# Substitutions in a minibinder against a phage tail tube assembly chaperone

The surface that this binder covered on the phage tail tube assembly chaperone was mostly helical, with nonpolar side chains set among serines and charged residues. The structures and effects described here came from a structural model, and they remain plausible but untested predictions.

Target sequence: MEKIKVDASLFGIKQPIAVKPTVRVTYKLNQLMKQALEASLVTDDTPIDDNDAQGKFVEAIDQETEFINGAIKFIAQLLHIDEDRIWDNATEEEIGAYLSYLRSRMSGISEKEAQEALKATDESPKSVAEKSAKESGNSNKK

Starting binder, 74 residues: MSEPERELKEFVEQLREVLGEEVADEAERLVDAGAPPEEIERELMKLVPPRARKYAMPYIFELAPKVEEVEAEQ

Here is the predicted structure of the unmutated complex.
């Protein structure tokens, strides 16, 4: 049975965790990814019709809440860890990035390529500069 | 049509369902033009709003191995 090893260092776990990308797992992951994409592709420029706009804002808040709760529960079940490890160690942005990482790994993308691809989404000029400065301050000890 | 070409076409249709027509149409255009995978990834990411990019990333970055498989079967 083909399990894949996924990084779990975001949650304080140093050893990679072996997971089986079953149909149930990949279906739920794809559902969460589509939910996140749909919410993220909605622009704030939605025209304001009195009742429609208010209803859409409430739905967006409910969808974001459902996404985070569903994502945490999914990751906790997949990795066999307590939900509190996720609640206590990861931001919402990091959780979204982690789901994206899982999606890549389960599609057959190597660990190295999945991490590099995730960095590419985070390589705005500001993000790259901040990371380089941090690495220079720390890695000069070698 | 070869199996790698069929898989690439099906993947572009998956992009259409997930990321919309604009992204899928641009992906198809760049693939047909023979653009290198890195260029395709960069151009498609530009069409995705910044906050959505992390969720689009696995779908967009999966194009590279599929394009390379088609090119390798040349």
């Amino acid at each position: 049975m083909e399990k894949i090893k996924v990084d779990a260092s975001l949650f304080g776990i140093k050893q990679p965790i072996a997971v089986k990308p079953t149909v149930r797992v990949t279906y739920k992951l794809n559902q969460l990814m589509k939910q996140a994409l749909e919410a993220s592709l909605v622009t704030d420029d939605t025209p304001i019709d009195d009742n429609d706009a208010q209803g859409k804002f409430v739905e967006a808040i409910d969808q974001e809440t459902e996404f985070i709760n569903g994502a945490i529960k999914f990751i906790a079940q997949l990795l066999h860890i307590d939900e509190d490890r996720i609640w206590d160690n990861a931001t919402e942005e990091e959780i979204g990035a982690y789901l994206s990482y899982l999606r890549s790994r389960m599609s057959g993308i190597s660990e190295k390529e999945a991490q590099e691809a995730l960095k590419a989404t985070d390589e705005s000029p500001k993000s790259v500069a901040e990371k380089s400065a941090k690495e220079s301050g720390n890695s000069n000890k070698k | 049509m070869s199996e790698p070409e069929r898989e690439l076409k099906e993947f572009v249709e998956q992009l259409r369902e997930v990321l919309g027509e604009e992204v899928a149409d641009e992906a198809e255009r760049l693939v047909d033009a023979g653009a290198p995978p890195e260029e395709i990834e960069r151009e498609l990411m530009k069409l995705v709003p910044p906050r959505a990019r992390k969720y689009a990333m696995p779908y967009i970055f999966e194009l590279a191995p599929k394009v390379e498989e088609v090119e390798a079967e040349q």

The binder's helix 4 made most of the contacts, with others from helices 1 and 3 and a loop. Each mutant was built from and compared with the best design so far, called the template.

1. E68R reversed a charge on helix 4, where E68 had no steady target contact. The mutant was predicted to engage the target about as tightly as the template did, and was not kept. Arginine found no partner either, which probably explained the tie.

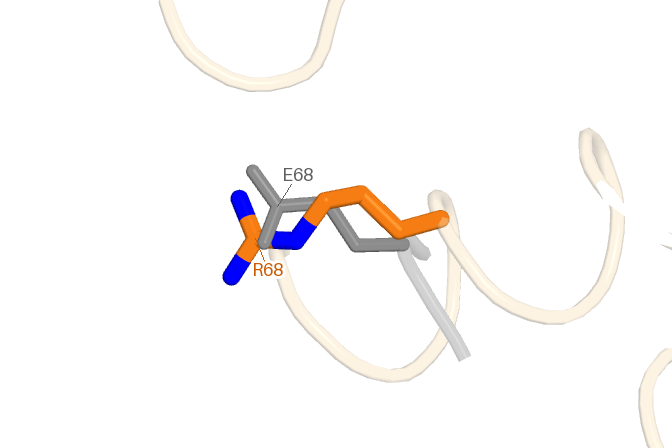
E68R is shown with the old side chain gray and the new one orange; target residues, blue in other close-ups, are too distant to be drawn. Here and below, any dashes link polar atoms that lie close in one sampled model; the description keeps to bonds found in a majority of the models.

2. A52W, R53S and K54T came together. A52 had rested on target S40 and L41, R53 had grazed T121, and K54 had lain against G96 and A97, its backbone hydrogen-bonded to S100. Predicted affinity trailed that of the template. The mutant could not be placed reliably; tryptophan may have been too bulky, but its effect was not isolated.

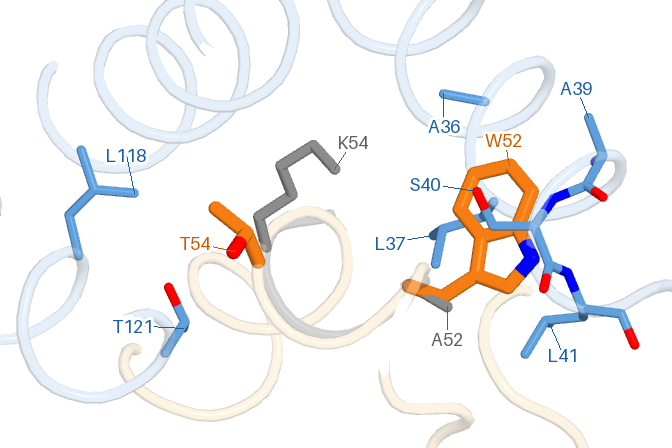
K54T and A52W are overlaid on the earlier pose, near target S40, L41 and T121.

3. L19K replaced a helix 1 leucine that touched target L37. Relative to the template, modelled binding deteriorated. No dependable arrangement emerged, but a charge probably suited this nonpolar contact poorly.

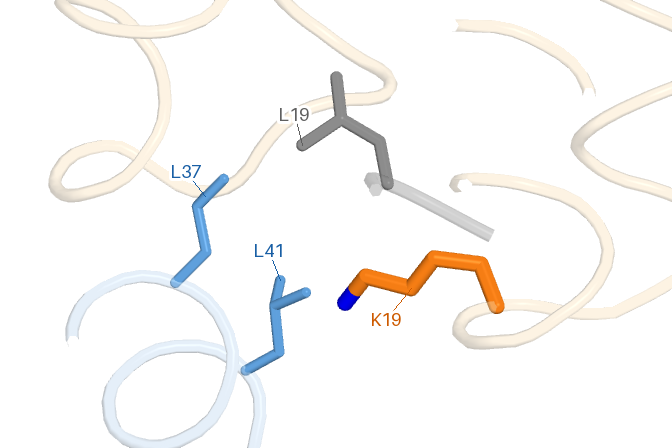
L19K is overlaid on the earlier pose, beside target L37 and L41.

4. E62A removed a helix 4 glutamate that formed a salt bridge with target R103 and a hydrogen bond with S107. The mutant was expected to bind about as tightly as the template, which stayed. Its placement was uncertain, so the tie only hinted that those bonds were dispensable.

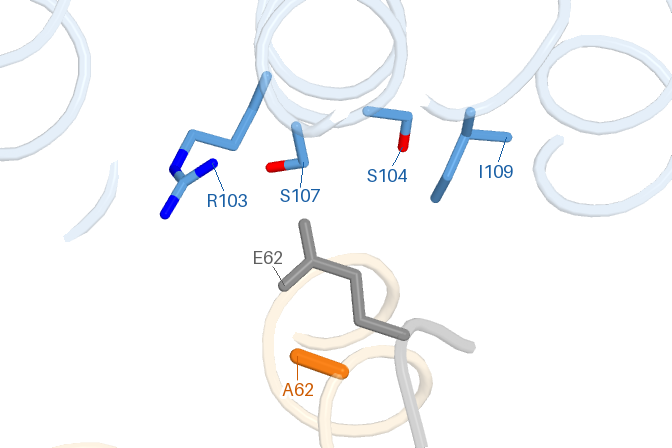
E62A is shown with target R103, S104, S107 and I109.

5. Y59D put aspartate in place of a helix 4 tyrosine lying against target L37 and R103. Computed affinity fell short of the template's. The complex was not modelled with confidence, though aspartate presumably could not cover the surface that the ring had.

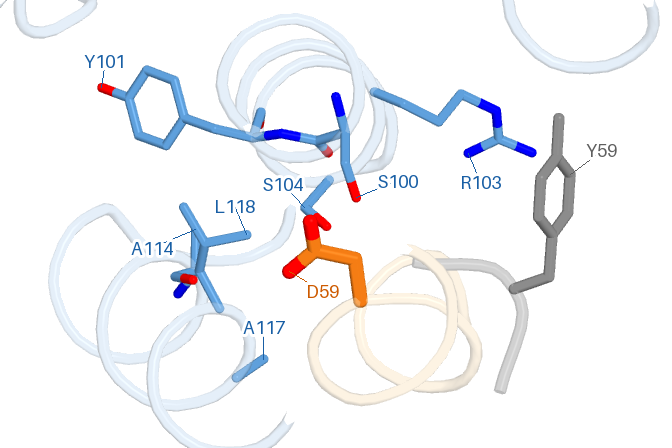
Y59D is overlaid on the earlier pose, with target S100, R103 and S104.

6. Y55W enlarged a helix 4 ring nestled among target M33, A36, L37 and G96. Predicted binding weakened relative to the template. The new contacts could not be trusted, but tryptophan may have been too large for the site.

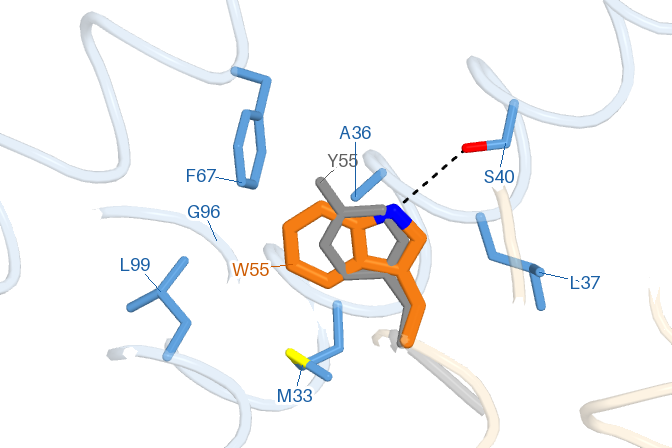
Y55W is shown among target M33, A36, L37 and G96.

7. Y55L put a smaller side chain into that same site. This mutant was predicted to hold the target about as tightly as the template, so tyrosine stayed. Leucine kept target A36, L37 and G96 but not M33, suggesting that moderate nonpolar bulk sufficed. Meanwhile binder A52 lost target S40, and binder K54 traded G96 for L118 and a salt bridge with D122.

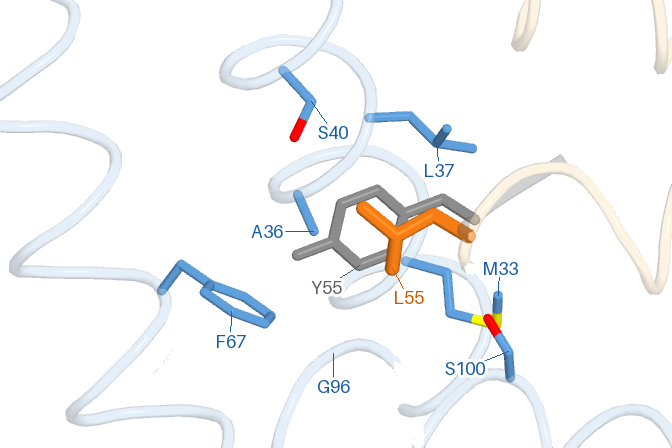
Y55L is shown among target M33, A36, L37 and G96.

8. Q14Y changed a helix 1 glutamine that only brushed target R103. Predicted affinity exceeded the template's, and Q14Y was carried forward. Tyrosine lay against target K34, where its ring plausibly covered the hydrocarbon part of the lysine.

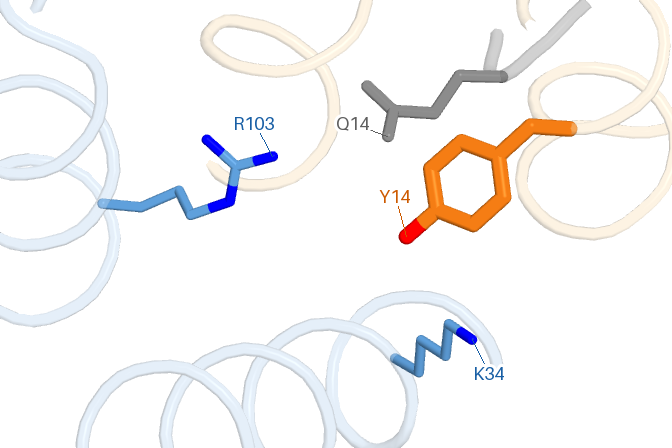
Q14Y is shown with target K34 and R103.

9. Y59N replaced a tyrosine that now touched target M33, L37 and R103 and hydrogen-bonded to N30. Modelled binding deteriorated sharply against the template, with no reliable placement. Since neutral asparagine had lost ground as aspartate had, the missing ring was a likelier cause than charge alone.

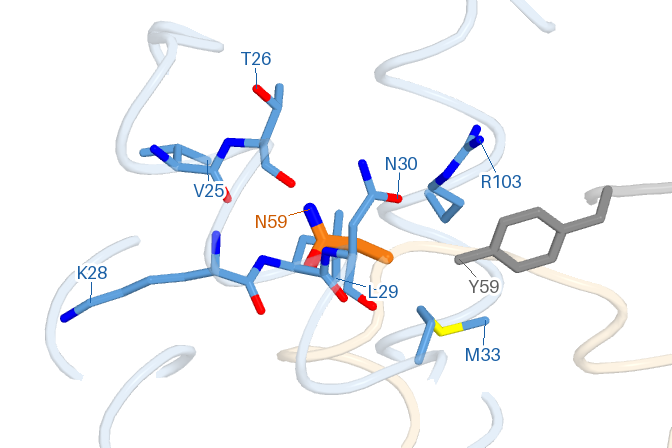
Y59N is overlaid on the earlier pose, with target N30, M33 and R103.

10. F61L changed a helix 4 phenylalanine that had touched target A117 and A120 at the start but had no steady contact in this template. The mutant was predicted to engage the target more tightly, and became the template. Leucine reached target I109 and A117, apparently fitting that nonpolar patch better than the rigid ring.

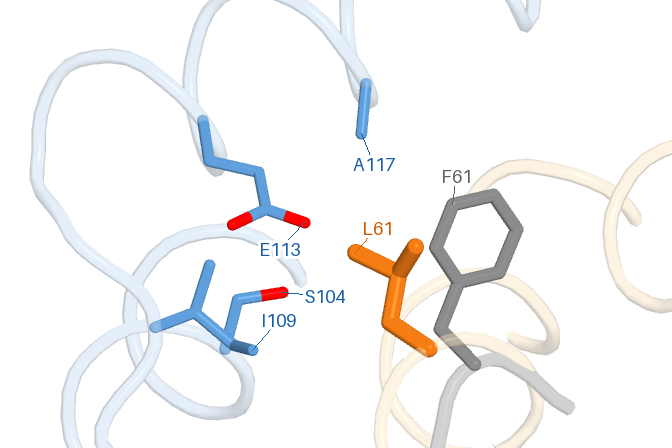
F61L is shown with target S104, I109, E113 and A117.

11. E62H replaced the glutamate paired with target R103. Computed affinity trailed far behind the template's. Histidine lost the salt bridge and scarcely reached target S107. Because alanine had been tolerated earlier, the lost charge seemed an incomplete explanation; the ring may have fitted badly, or this template may have relied more on the bridge.

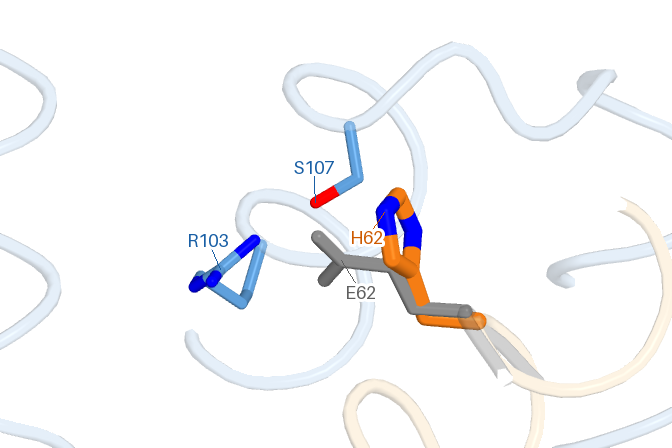
E62H is shown with target R103 and S107.

12. P50E exchanged a proline at the start of helix 4 that had no lasting target contact. Predicted binding was essentially unchanged, and the template stayed. Glutamate made no steady contact either, consistent with a position outside the interface.

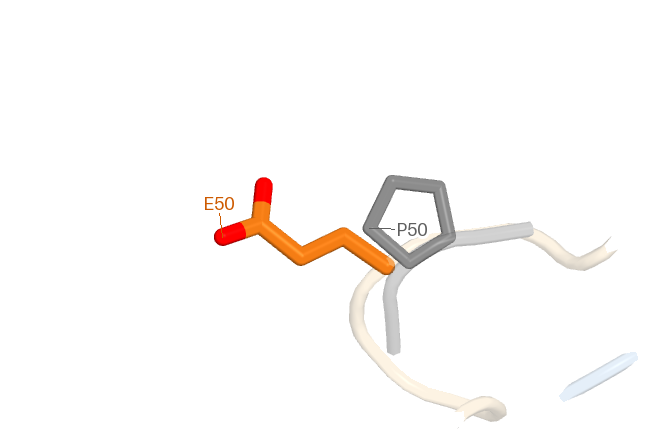
P50E is shown with no target residue near enough to draw.

13. L19Q put a neutral polar side chain where leucine met target L37. The mutant was expected to bind far less tightly than the template. Its position on the target was unresolved, but together with L19K it suggested that this contact needed a nonpolar side chain.

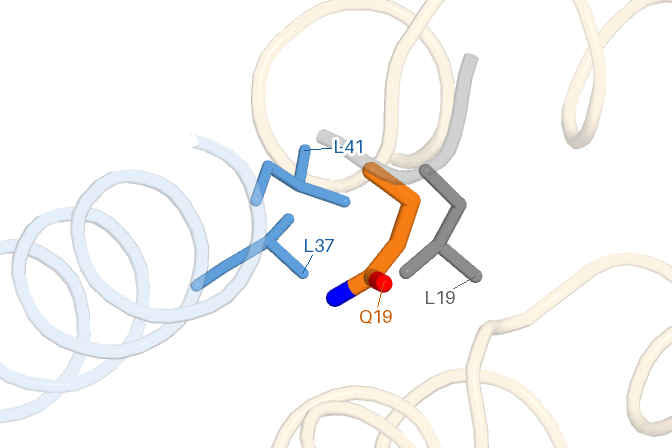
L19Q is shown with target L37 and L41.

14. K54L replaced a lysine that formed a salt bridge with target E93, lay on G96 and A97, and bonded to S100 through its backbone. Predicted affinity roughly equalled that of the template, which was retained. Leucine gave up the bridge, kept the rest and added packing against target S100, perhaps an even trade.

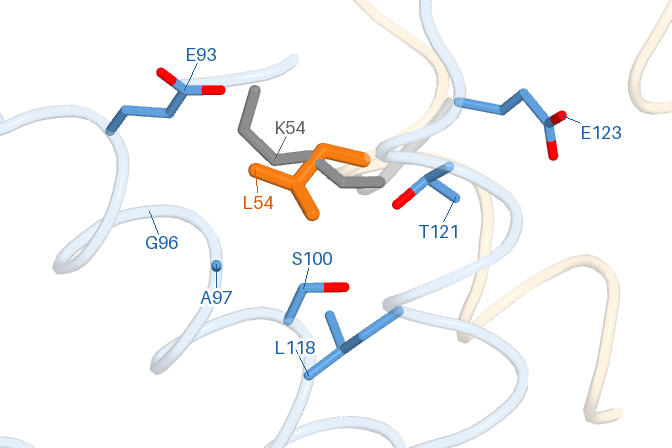
K54L is shown with target E93, G96, A97 and S100.

15. P65K replaced a proline within helix 4 that had no steady target partner. Modelled binding improved greatly over the template, and the substitution was kept. Lysine leaned on target I109, and binder E62 regained its hydrogen bond to target S107. Both may have helped, as may removing a proline, which interrupts a helix's backbone hydrogen bonds.

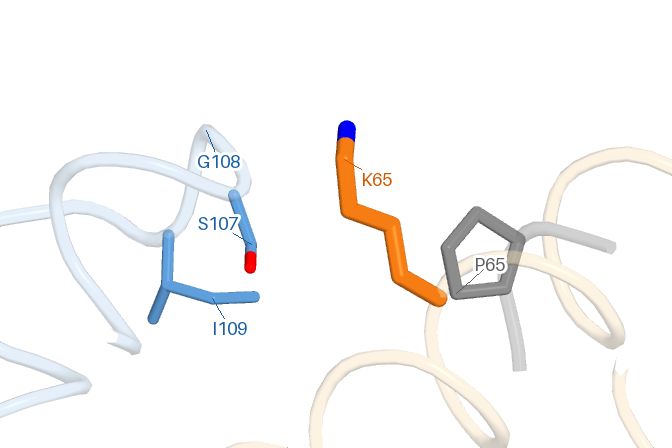
P65K is shown with target S107, G108 and I109.

16. E17F, R53I and Y59R were combined. E17, on helix 1, had formed a salt bridge with target K34, R53 had touched T121, and Y59 had met N30, M33, L37 and R103. The mutant was predicted to bind much less tightly than the template, and had no trustworthy placement. That fitted the earlier losses at position 59, although any of the substitutions could have contributed.

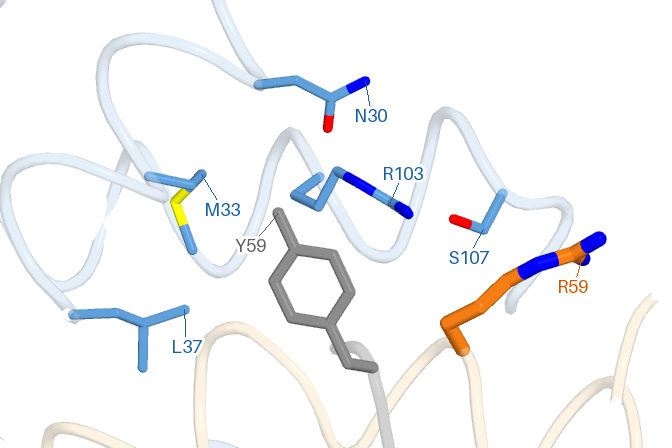
Y59R is overlaid on the earlier pose, with target N30, M33, L37 and R103.

17. E41N, R51E and Y55H came together. E41, on helix 3, had sat near the like charge of target E113; R51 had hydrogen-bonded to target T43 and the S40 backbone; Y55 had occupied its usual site. Computed affinity fell far below the template's. N41 made no steady contact, E51 only grazed target S40, and both H55 and binder P58 lacked the former contact with target M33. The lost bonds and thinner packing were plausible causes, but could not be separated.

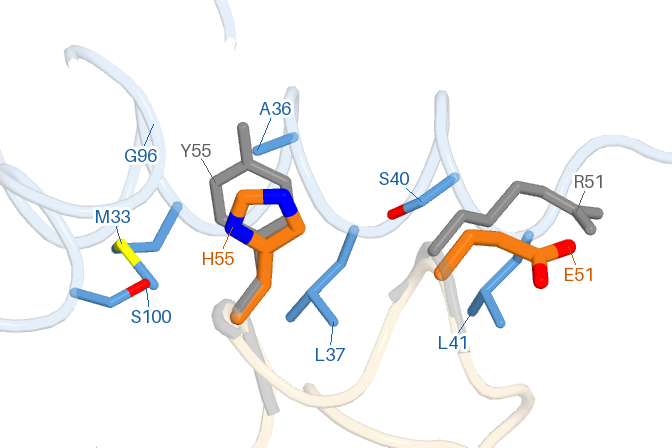
Y55H and R51E are shown with target M33, A36, L37 and S40.

18. E41R, K54L and L61D changed the glutamate near target E113, the lysine paired with target E93, and the leucine on target I109 and A117. Predicted binding deteriorated severely relative to the template, and the arrangement was uncertain. K54L alone had been neutral, so aspartate on a nonpolar patch was a reasonable suspect, though E41R was not excluded.

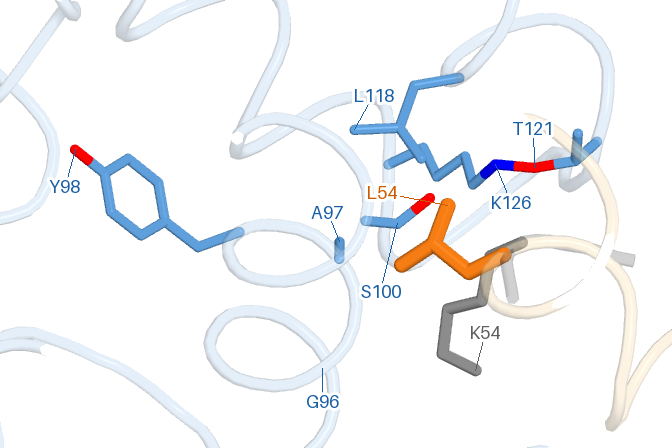
K54L is overlaid on the earlier pose, with target G96, A97 and S100.

19. K54L, E68R and A72E changed that same lysine and two helix 4 residues without steady target contacts. The mutant was predicted to engage the target more tightly than the template, and replaced it. L54 lay on target A97 and S100, R68 brushed E113, and E72 found no partner. Binder K65 gained target G108, while the R51 bond to T43, the R53 contact with T121 and the E62 bond to S107 disappeared. These contacts did not clearly explain the gain, and K54L and E68R had each been neutral on earlier templates, so no single substitution earned the credit.

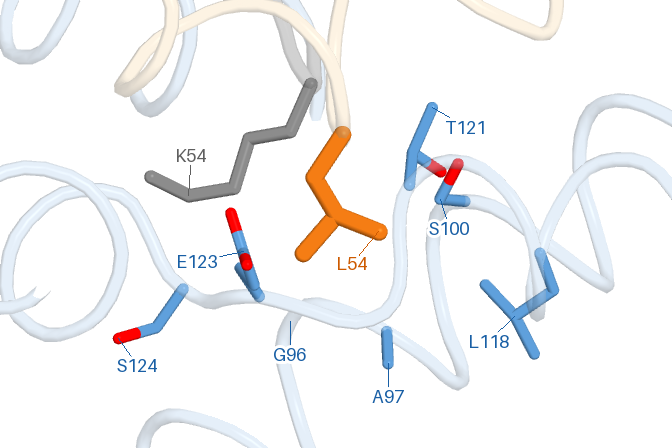
K54L is shown with target G96, A97, S100 and L118.

That last mutant was the best overall. It carried Q14Y, K54L, F61L, P65K, E68R and A72E, its interface was modelled with confidence, and its predicted binding was far better than the starting binder's.

Final sequence: MSEPERELKEFVEYLREVLGEEVADEAERLVDAGAPPEEIERELMKLVPPRARLYAMPYILELAKKVREVEEEQ

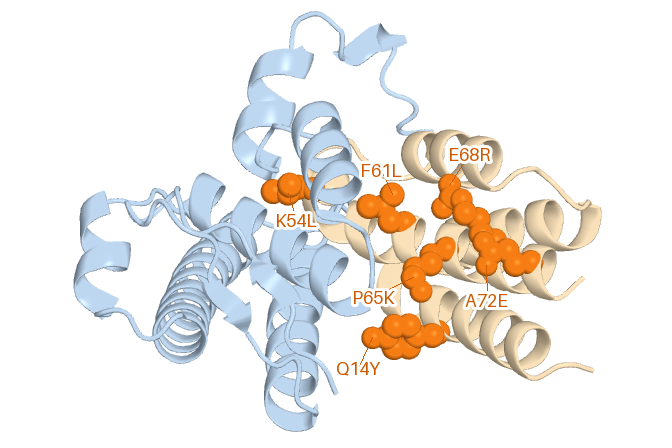
The final complex is shown with the target pale blue, the binder pale orange and the side chains that differ from the start as orange spheres.

The predictions favored a binder that covered the target's nonpolar surface around M33 and L37, using leucine at binder position 19, tyrosine at 59, and tyrosine or leucine at 55. Farther along helix 4, they favored leucine at 61 and lysine over proline at 65, both against target I109. Tyrosine was preferred to glutamine at 14, although its contact with target K34 did not persist in the final complex. Binder R51 and A52 stayed beside target S40 and E62 stayed paired with target R103, though none was shown to be essential alone, and position 54 accepted lysine or leucine.

The predictions argued against polar or charged side chains at binder position 19, short polar ones at 59, tryptophan at 55 and histidine at 62. More tentatively, since these appeared only in combinations, they disfavored acids at 51 and 61 and a bulky residue at 52.